# Fitting a minibinder to a charged protein surface

How can a small protein grip a surface rich in long, flexible, positively charged side chains? Their tips favor water or an opposite charge, while their hydrocarbon stems and the nearby backbone offer other footholds. Here that surface spans a helix, strands and loops of a restriction endonuclease type IV Mrr domain-containing protein, and the binder is 84 residues long. Nothing is assayed: all structures and effects on binding are predictions.

Target sequence: MTNQYKYGRKKEELVTRKLRGKGAKVKLSSGSRGAADLIAEFPSGKKWHVQVKATRKGRPASPSSKDTGRLKSSASKNRATPVIAKVSRNKVSYSSVRNKRRLNP

Starting binder: NLNKKLNKKEVLKLAEKVLKEFKKIDPDNYEKVFKWILSTIEGGEKLGEITITLKEALTTFENIMKAFSKKNYLKIRKLLKKLA

Predicted complex (target, then binder):
Amino acid sequence: MTNQYKYGRKKEELVTRKLRGKGAKVKLSSGSRGAADLIAEFPSGKKWHVQVKATRKGRPASPSSKDTGRLKSSASKNRATPVIAKVSRNKVSYSSVRNKRRLNP
Amino acid sequence: NLNKKLNKKEVLKLAEKVLKEFKKIDPDNYEKVFKWILSTIEGGEKLGEITITLKEALTTFENIMKAFSKKNYLKIRKLLKKLA
């Protein structure tokens, strides 16, 4: 892969596009490391603080507690759900950091 | 052409057409839907950096309208088919 930096941004844009397609208001978080990449608010009133992870072939996609600590803190301060969005090709799956259950937007 | 990419002005013009028709379907929820659609188009610092196709715009508007106006699901779907 000749440009991993650009692929990382493309994956955040993909997740943004898919969440907006579900009716969410999506805001990209600039510059935050270990916190949310995206903040999504849904018409139902629910709010997600989302960290985007690209899933690599042959590697477990489970985040560590260190990787998710800032995400949990940010979500709690804003009464949001801390969510991991796992991207594989053009598919995205969502899970709650707190209970690791699959979520649907 | 459903794959046509739209700039912000074109998205706003499309939203205006969709909202005019939605007001006829569910006037009671019109203001909520109007504000949500505008916030989606104008929200976020980087919204203008993300291209959107005609198909994606219509899908987004449909899902927003259905979320606020669940009893009008079939009328909303018919509206979007007419504009596609």

Each variant makes one substitution in the parent, the best design so far.

## Glu56 to Thr

Is the Glu56 to Thr variant expected to strengthen or weaken binding?

Prediction: It weakens binding. In the binder's third helix, Glu56 lies against target Arg17 and forms a salt bridge with it. Threonine, shorter and neutral, makes no lasting contact, and the lost charge pairing probably contributes.

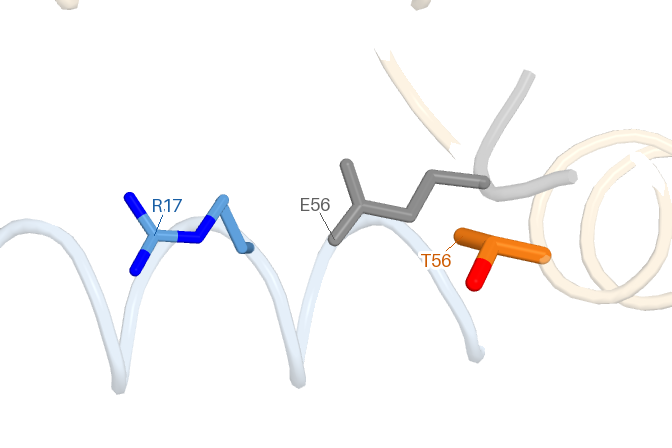
Glu56 to Thr beside target Arg17, with the old side chain gray, the new one orange and target residues blue. Each close-up shows one of several predicted models, with close polar atoms joined by dashes; the text goes by what most predictions agree on, which may be fewer bonds.

## Ser39 to Asn

Does Ser39 to Asn make a worse binder than the parent?

Prediction: Yes, it binds worse. Either side chain rests on target Lys25 from the second helix, but binder Ile50 and Glu56 lose their packing against target Glu13 and Arg17. The larger amide may shift the fit.

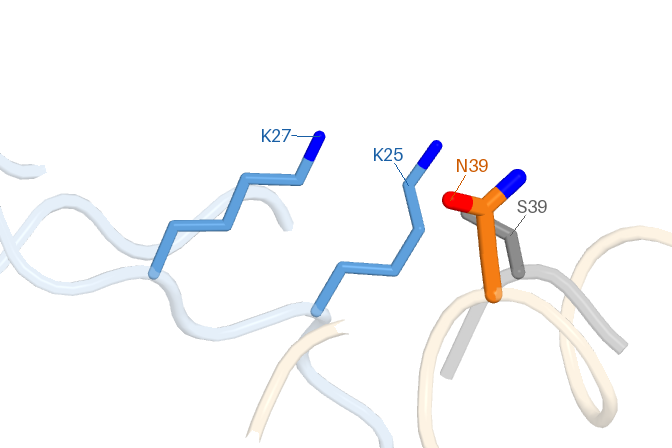
Ser39 to Asn with target Lys25 and Lys27.

## Trp36 to Glu

If we change Trp36 to Glu, does the binder hold on any differently?

Prediction: Yes, it holds far less well. From the second helix, Trp36 hydrogen-bonds to the target's Gly23 backbone and covers its Lys25, Glu41, Phe42 and Pro43. The variant has no reliable placement, plausibly because glutamate replaces neither the broad ring nor its hydrogen-bond donor.

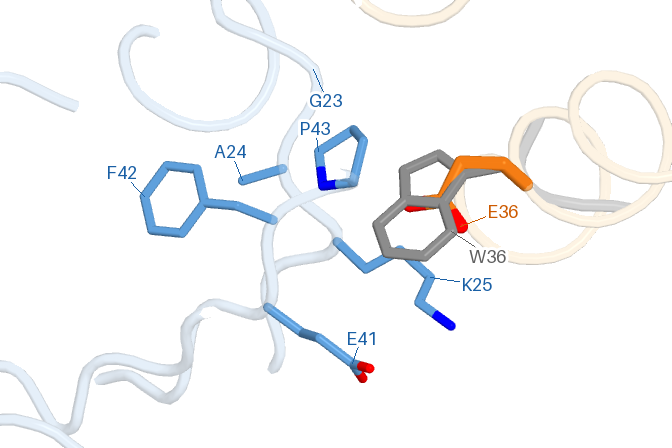
Trp36 to Glu, overlaid on the parent's pose, with target Gly23, Lys25, Glu41, Phe42 and Pro43.

## Thr51 to Pro

Should Thr51 to Pro strengthen or weaken binding?

Prediction: It strengthens binding. Thr51, in a binder loop, only grazes target Arg17, and proline makes no persistent contact. Nearby Glu49, however, now lies against target Arg17 and Arg20, forming a salt bridge with the latter, while binder Ser39, Ile50 and Glu56 lose packing contacts. Proline restricts the backbone and may favor a better-fitting loop shape. This variant becomes the parent.

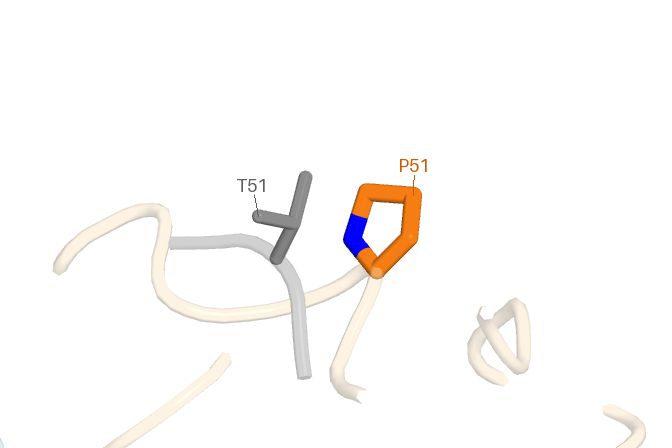
Thr51 to Pro, with the old binder overlaid on the new pose.

## Glu49 to Met

Is the binder worse than its parent after Glu49 to Met?

Prediction: No, it binds better. This loop position gives up target Arg17 and Arg20, salt bridge included, and settles against Glu13 and Thr16. Binder Thr40 trades packing on target Arg20 for a backbone hydrogen bond, Thr60 gains a bond to that arginine's backbone, and Leu47 leaves target Thr16. Methionine's flexible, nonpolar chain may suit the helix surface better than an exposed charge. The new parent carries Pro51 and Met49.

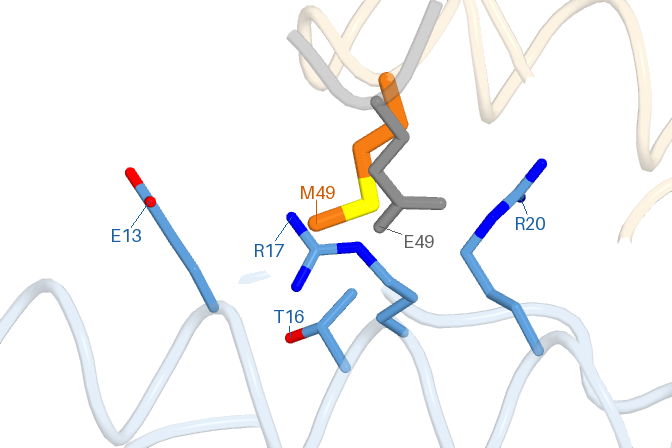
Glu49 to Met with target Glu13, Thr16, Arg17 and Arg20.

## Trp36 to His

With Trp36 changed to His, is the hold any different?

Prediction: Yes, it is much weaker, and the binder's position becomes uncertain. Histidine can donate a hydrogen bond, but its small ring probably cannot both reach target Gly23 and cover the surrounding patch.

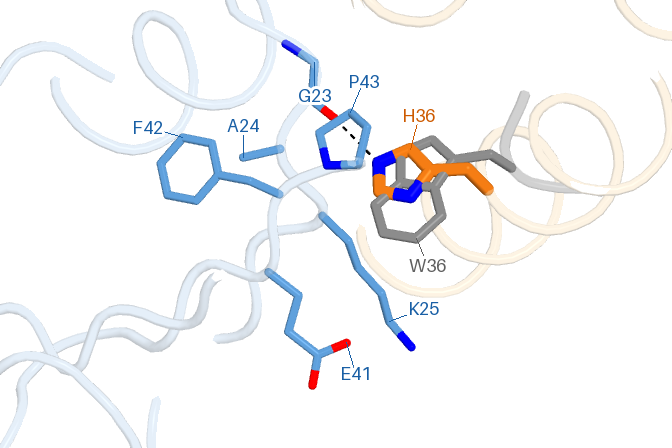
Trp36 to His with target Gly23, Lys25, Glu41, Phe42 and Pro43.

## Phe68 to Tyr

Will Phe68 to Tyr tighten or loosen binding?

Prediction: It loosens binding greatly. Both rings sit on target Pro43 from the third helix, while binder Met49 moves from target Glu13 to Arg17. The added hydroxyl may be awkward to accommodate, but the contacts do not explain so large a loss.

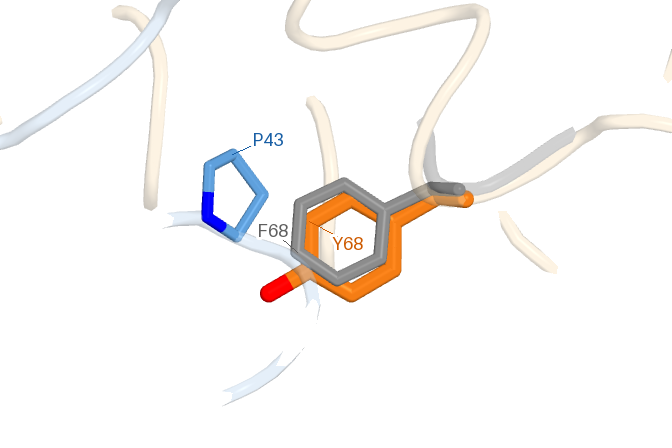
Phe68 to Tyr with target Pro43.

## Glu56 to Ala

Does Glu56 to Ala leave us with a worse binder?

Prediction: Yes, a far worse one. In this parent, Glu56 merely brushes target Arg17. Alanine has no regular contact, and binder Thr60 loses its bond to the target's Arg20 backbone. Since threonine also fares poorly, negative charge here may help even without close contact.

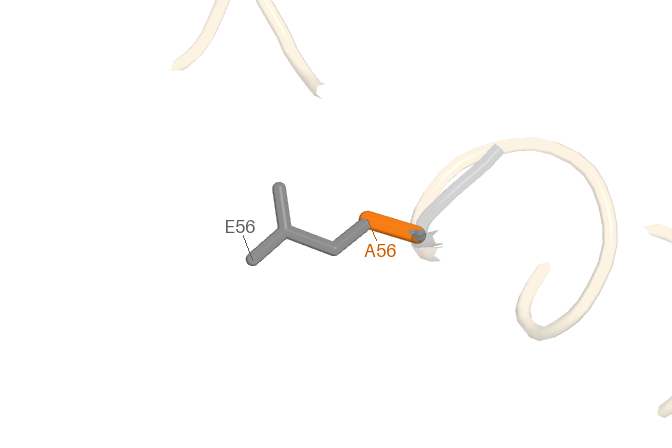
Glu56 to Ala, with the old binder overlaid on the new pose.

## Gly43 to Lys

If we swap Gly43 for Lys, does the grip change?

Prediction: Yes, it weakens sharply. Gly43, in the second helix, hardly reaches target Arg20, whereas lysine lies against target Lys25. This new contact brings like charges together, so repulsion or crowding may be responsible.

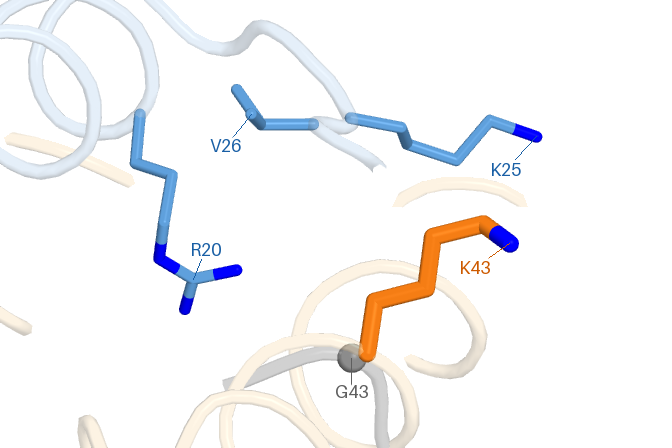
Gly43 to Lys with target Arg20, Lys25 and Val26.

## Trp36 to Arg

Is Trp36 to Arg expected to strengthen or weaken binding?

Prediction: It weakens binding greatly, leaving no dependable arrangement of the complex. Arginine has hydrogen-bond donors to offer target Gly23, but a flexible, charged chain is probably a poor stand-in for a rigid ring over target Phe42 and Pro43.

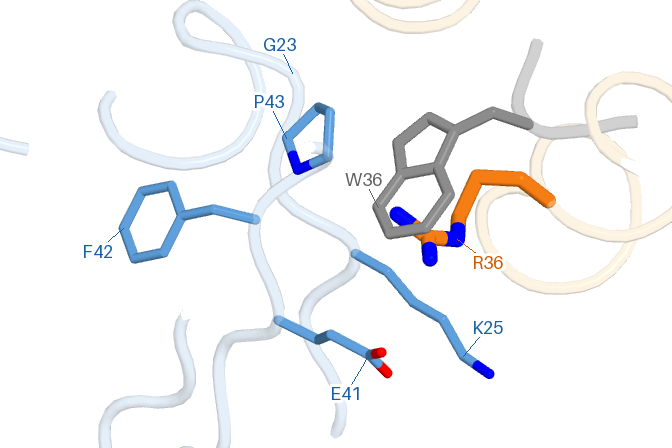
Trp36 to Arg with target Gly23, Lys25, Glu41, Phe42 and Pro43.

## Gly43 to Asp

Is the Gly43 to Asp variant a worse binder than the parent?

Prediction: No, it binds about the same. Like glycine, aspartate only skims target Arg20, although binder Met49 loses target Glu13 and Thr60 loses its hydrogen bond. A side chain seems tolerable here, pointing to lysine's charge or length as its problem.

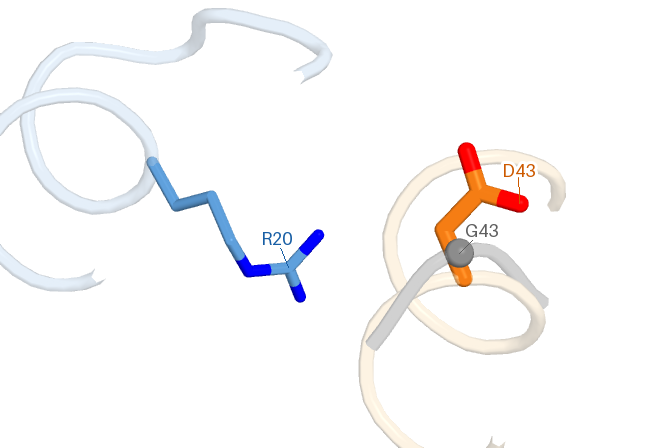
Gly43 to Asp with target Arg20.

## Thr59 to Asn

Does changing Thr59 to Asn alter the binder's hold?

Prediction: Not really. Both polar residues, in the third helix, make only glancing contact with target Gly21. Binder Thr60 again loses its bond to target Arg20, suggesting that this bond alone is not decisive.

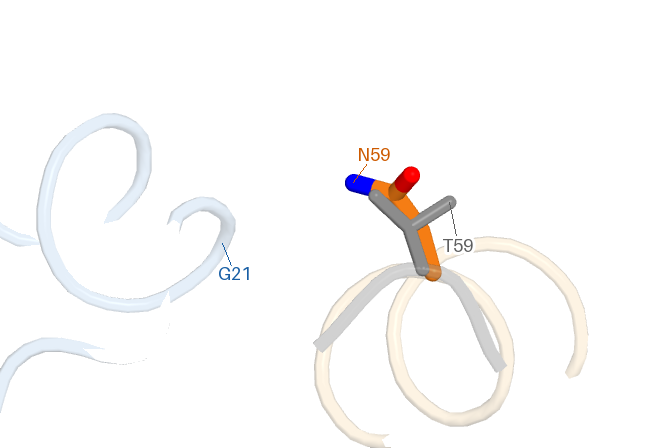
Thr59 to Asn with target Gly21.

## Ile64 to Val

Should Ile64 to Val strengthen or weaken binding?

Prediction: Neither; binding stays about level. Valine is one carbon smaller, yet still rests on target Gly23 from the third helix. Either branched, nonpolar side chain seems sufficient to cover it.

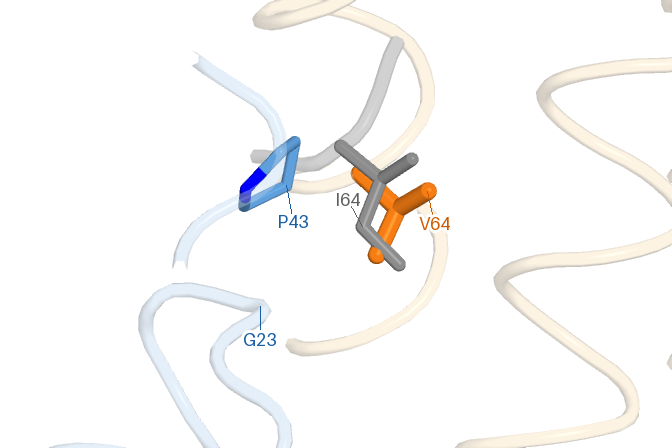
Ile64 to Val with target Gly23 and Pro43.

## Asn63 to Glu

Is the binder worse off after Asn63 to Glu?

Prediction: Yes, it binds far worse, and its placement is doubtful. From the third helix, Asn63 hydrogen-bonds to the target's Gly21 backbone and leans on Lys22. Glutamate might complement that lysine, but it is longer and cannot donate a hydrogen bond to a backbone carbonyl, a likely cause of the loss.

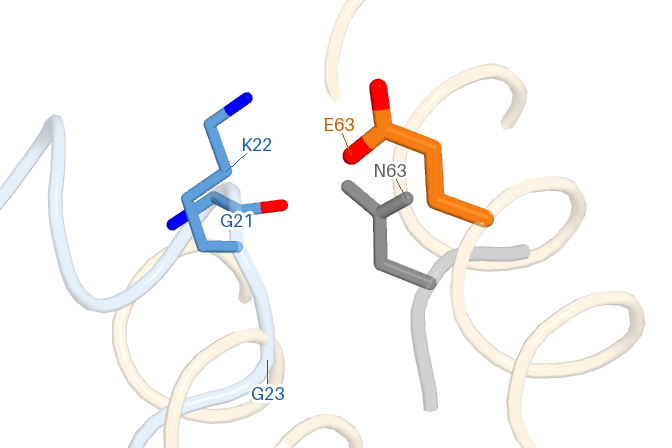
Asn63 to Glu, overlaid on the parent's pose, with target Gly21, Lys22 and Gly23.

## Lys82 to Arg

If we swap Lys82 for Arg, does the binder hold on differently?

Prediction: Not appreciably. This substitution in the fourth helix preserves charge, and neither residue stays in contact with the target. Binder Met49 picks up target Arg17 without apparent benefit.

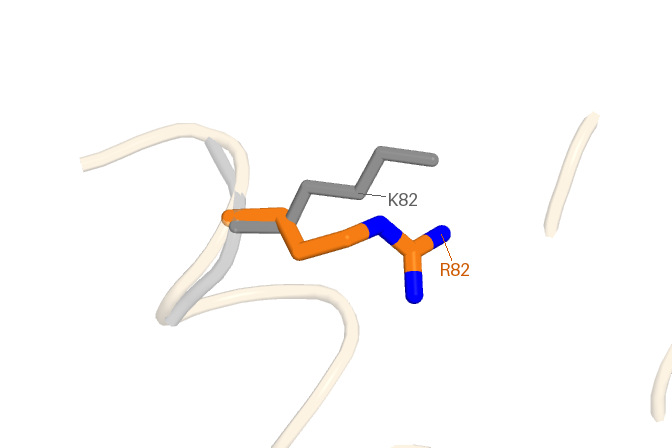
Lys82 to Arg, with no target residue near enough to draw.

## Trp36 to Phe

Will Trp36 to Phe strengthen or weaken binding?

Prediction: It weakens binding greatly, with no trustworthy placement on the target. Phenylalanine is aromatic but smaller, and has no ring NH for target Gly23. All four replacements fare badly, suggesting that tryptophan's breadth and donor work together.

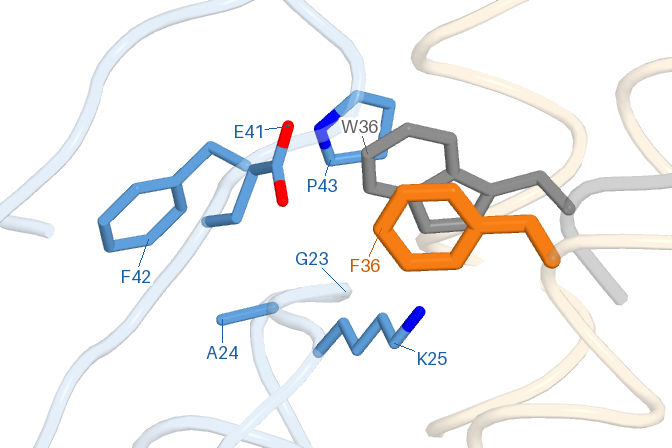
Trp36 to Phe with target Gly23, Lys25, Glu41, Phe42 and Pro43.

## What the target wants

The best design carries Thr51 to Pro and Glu49 to Met. It is predicted to bind far better than the starting binder, with a confidently modelled interface.

Final binder: NLNKKLNKKEVLKLAEKVLKEFKKIDPDNYEKVFKWILSTIEGGEKLGMIPITLKEALTTFENIMKAFSKKNYLKIRKLLKKLA

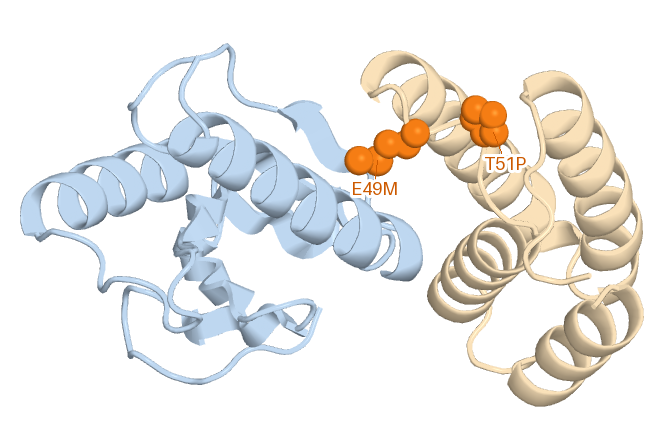
The final complex, with the target pale blue, the binder pale orange and the substituted side chains as orange spheres.

The predictions favor a binder that engages the target's backbone around Gly21 and Gly23 and covers the patch around Pro43. Binder position 36 calls for tryptophan, and position 63 prefers asparagine's neutral amide to glutamate. Position 68 prefers phenylalanine to tyrosine, while 64 accepts isoleucine or valine. Binder Ala67 on target Pro43, Leu47 on target Leu28, and the bonds from Thr40 and Thr60 to target Arg20 also contribute contacts, though these positions are not varied.

Along the target's helix, the predictions favor proline at binder position 51, methionine at 49 against target Glu13 and Thr16, and glutamate at 56 near target Arg17. They argue against replacing Trp36, removing the acid at 56, enlarging Ser39 to asparagine or putting lysine at 43. Negative charge is no general recipe for this positive surface: its predicted value depends on where it sits and what it replaces.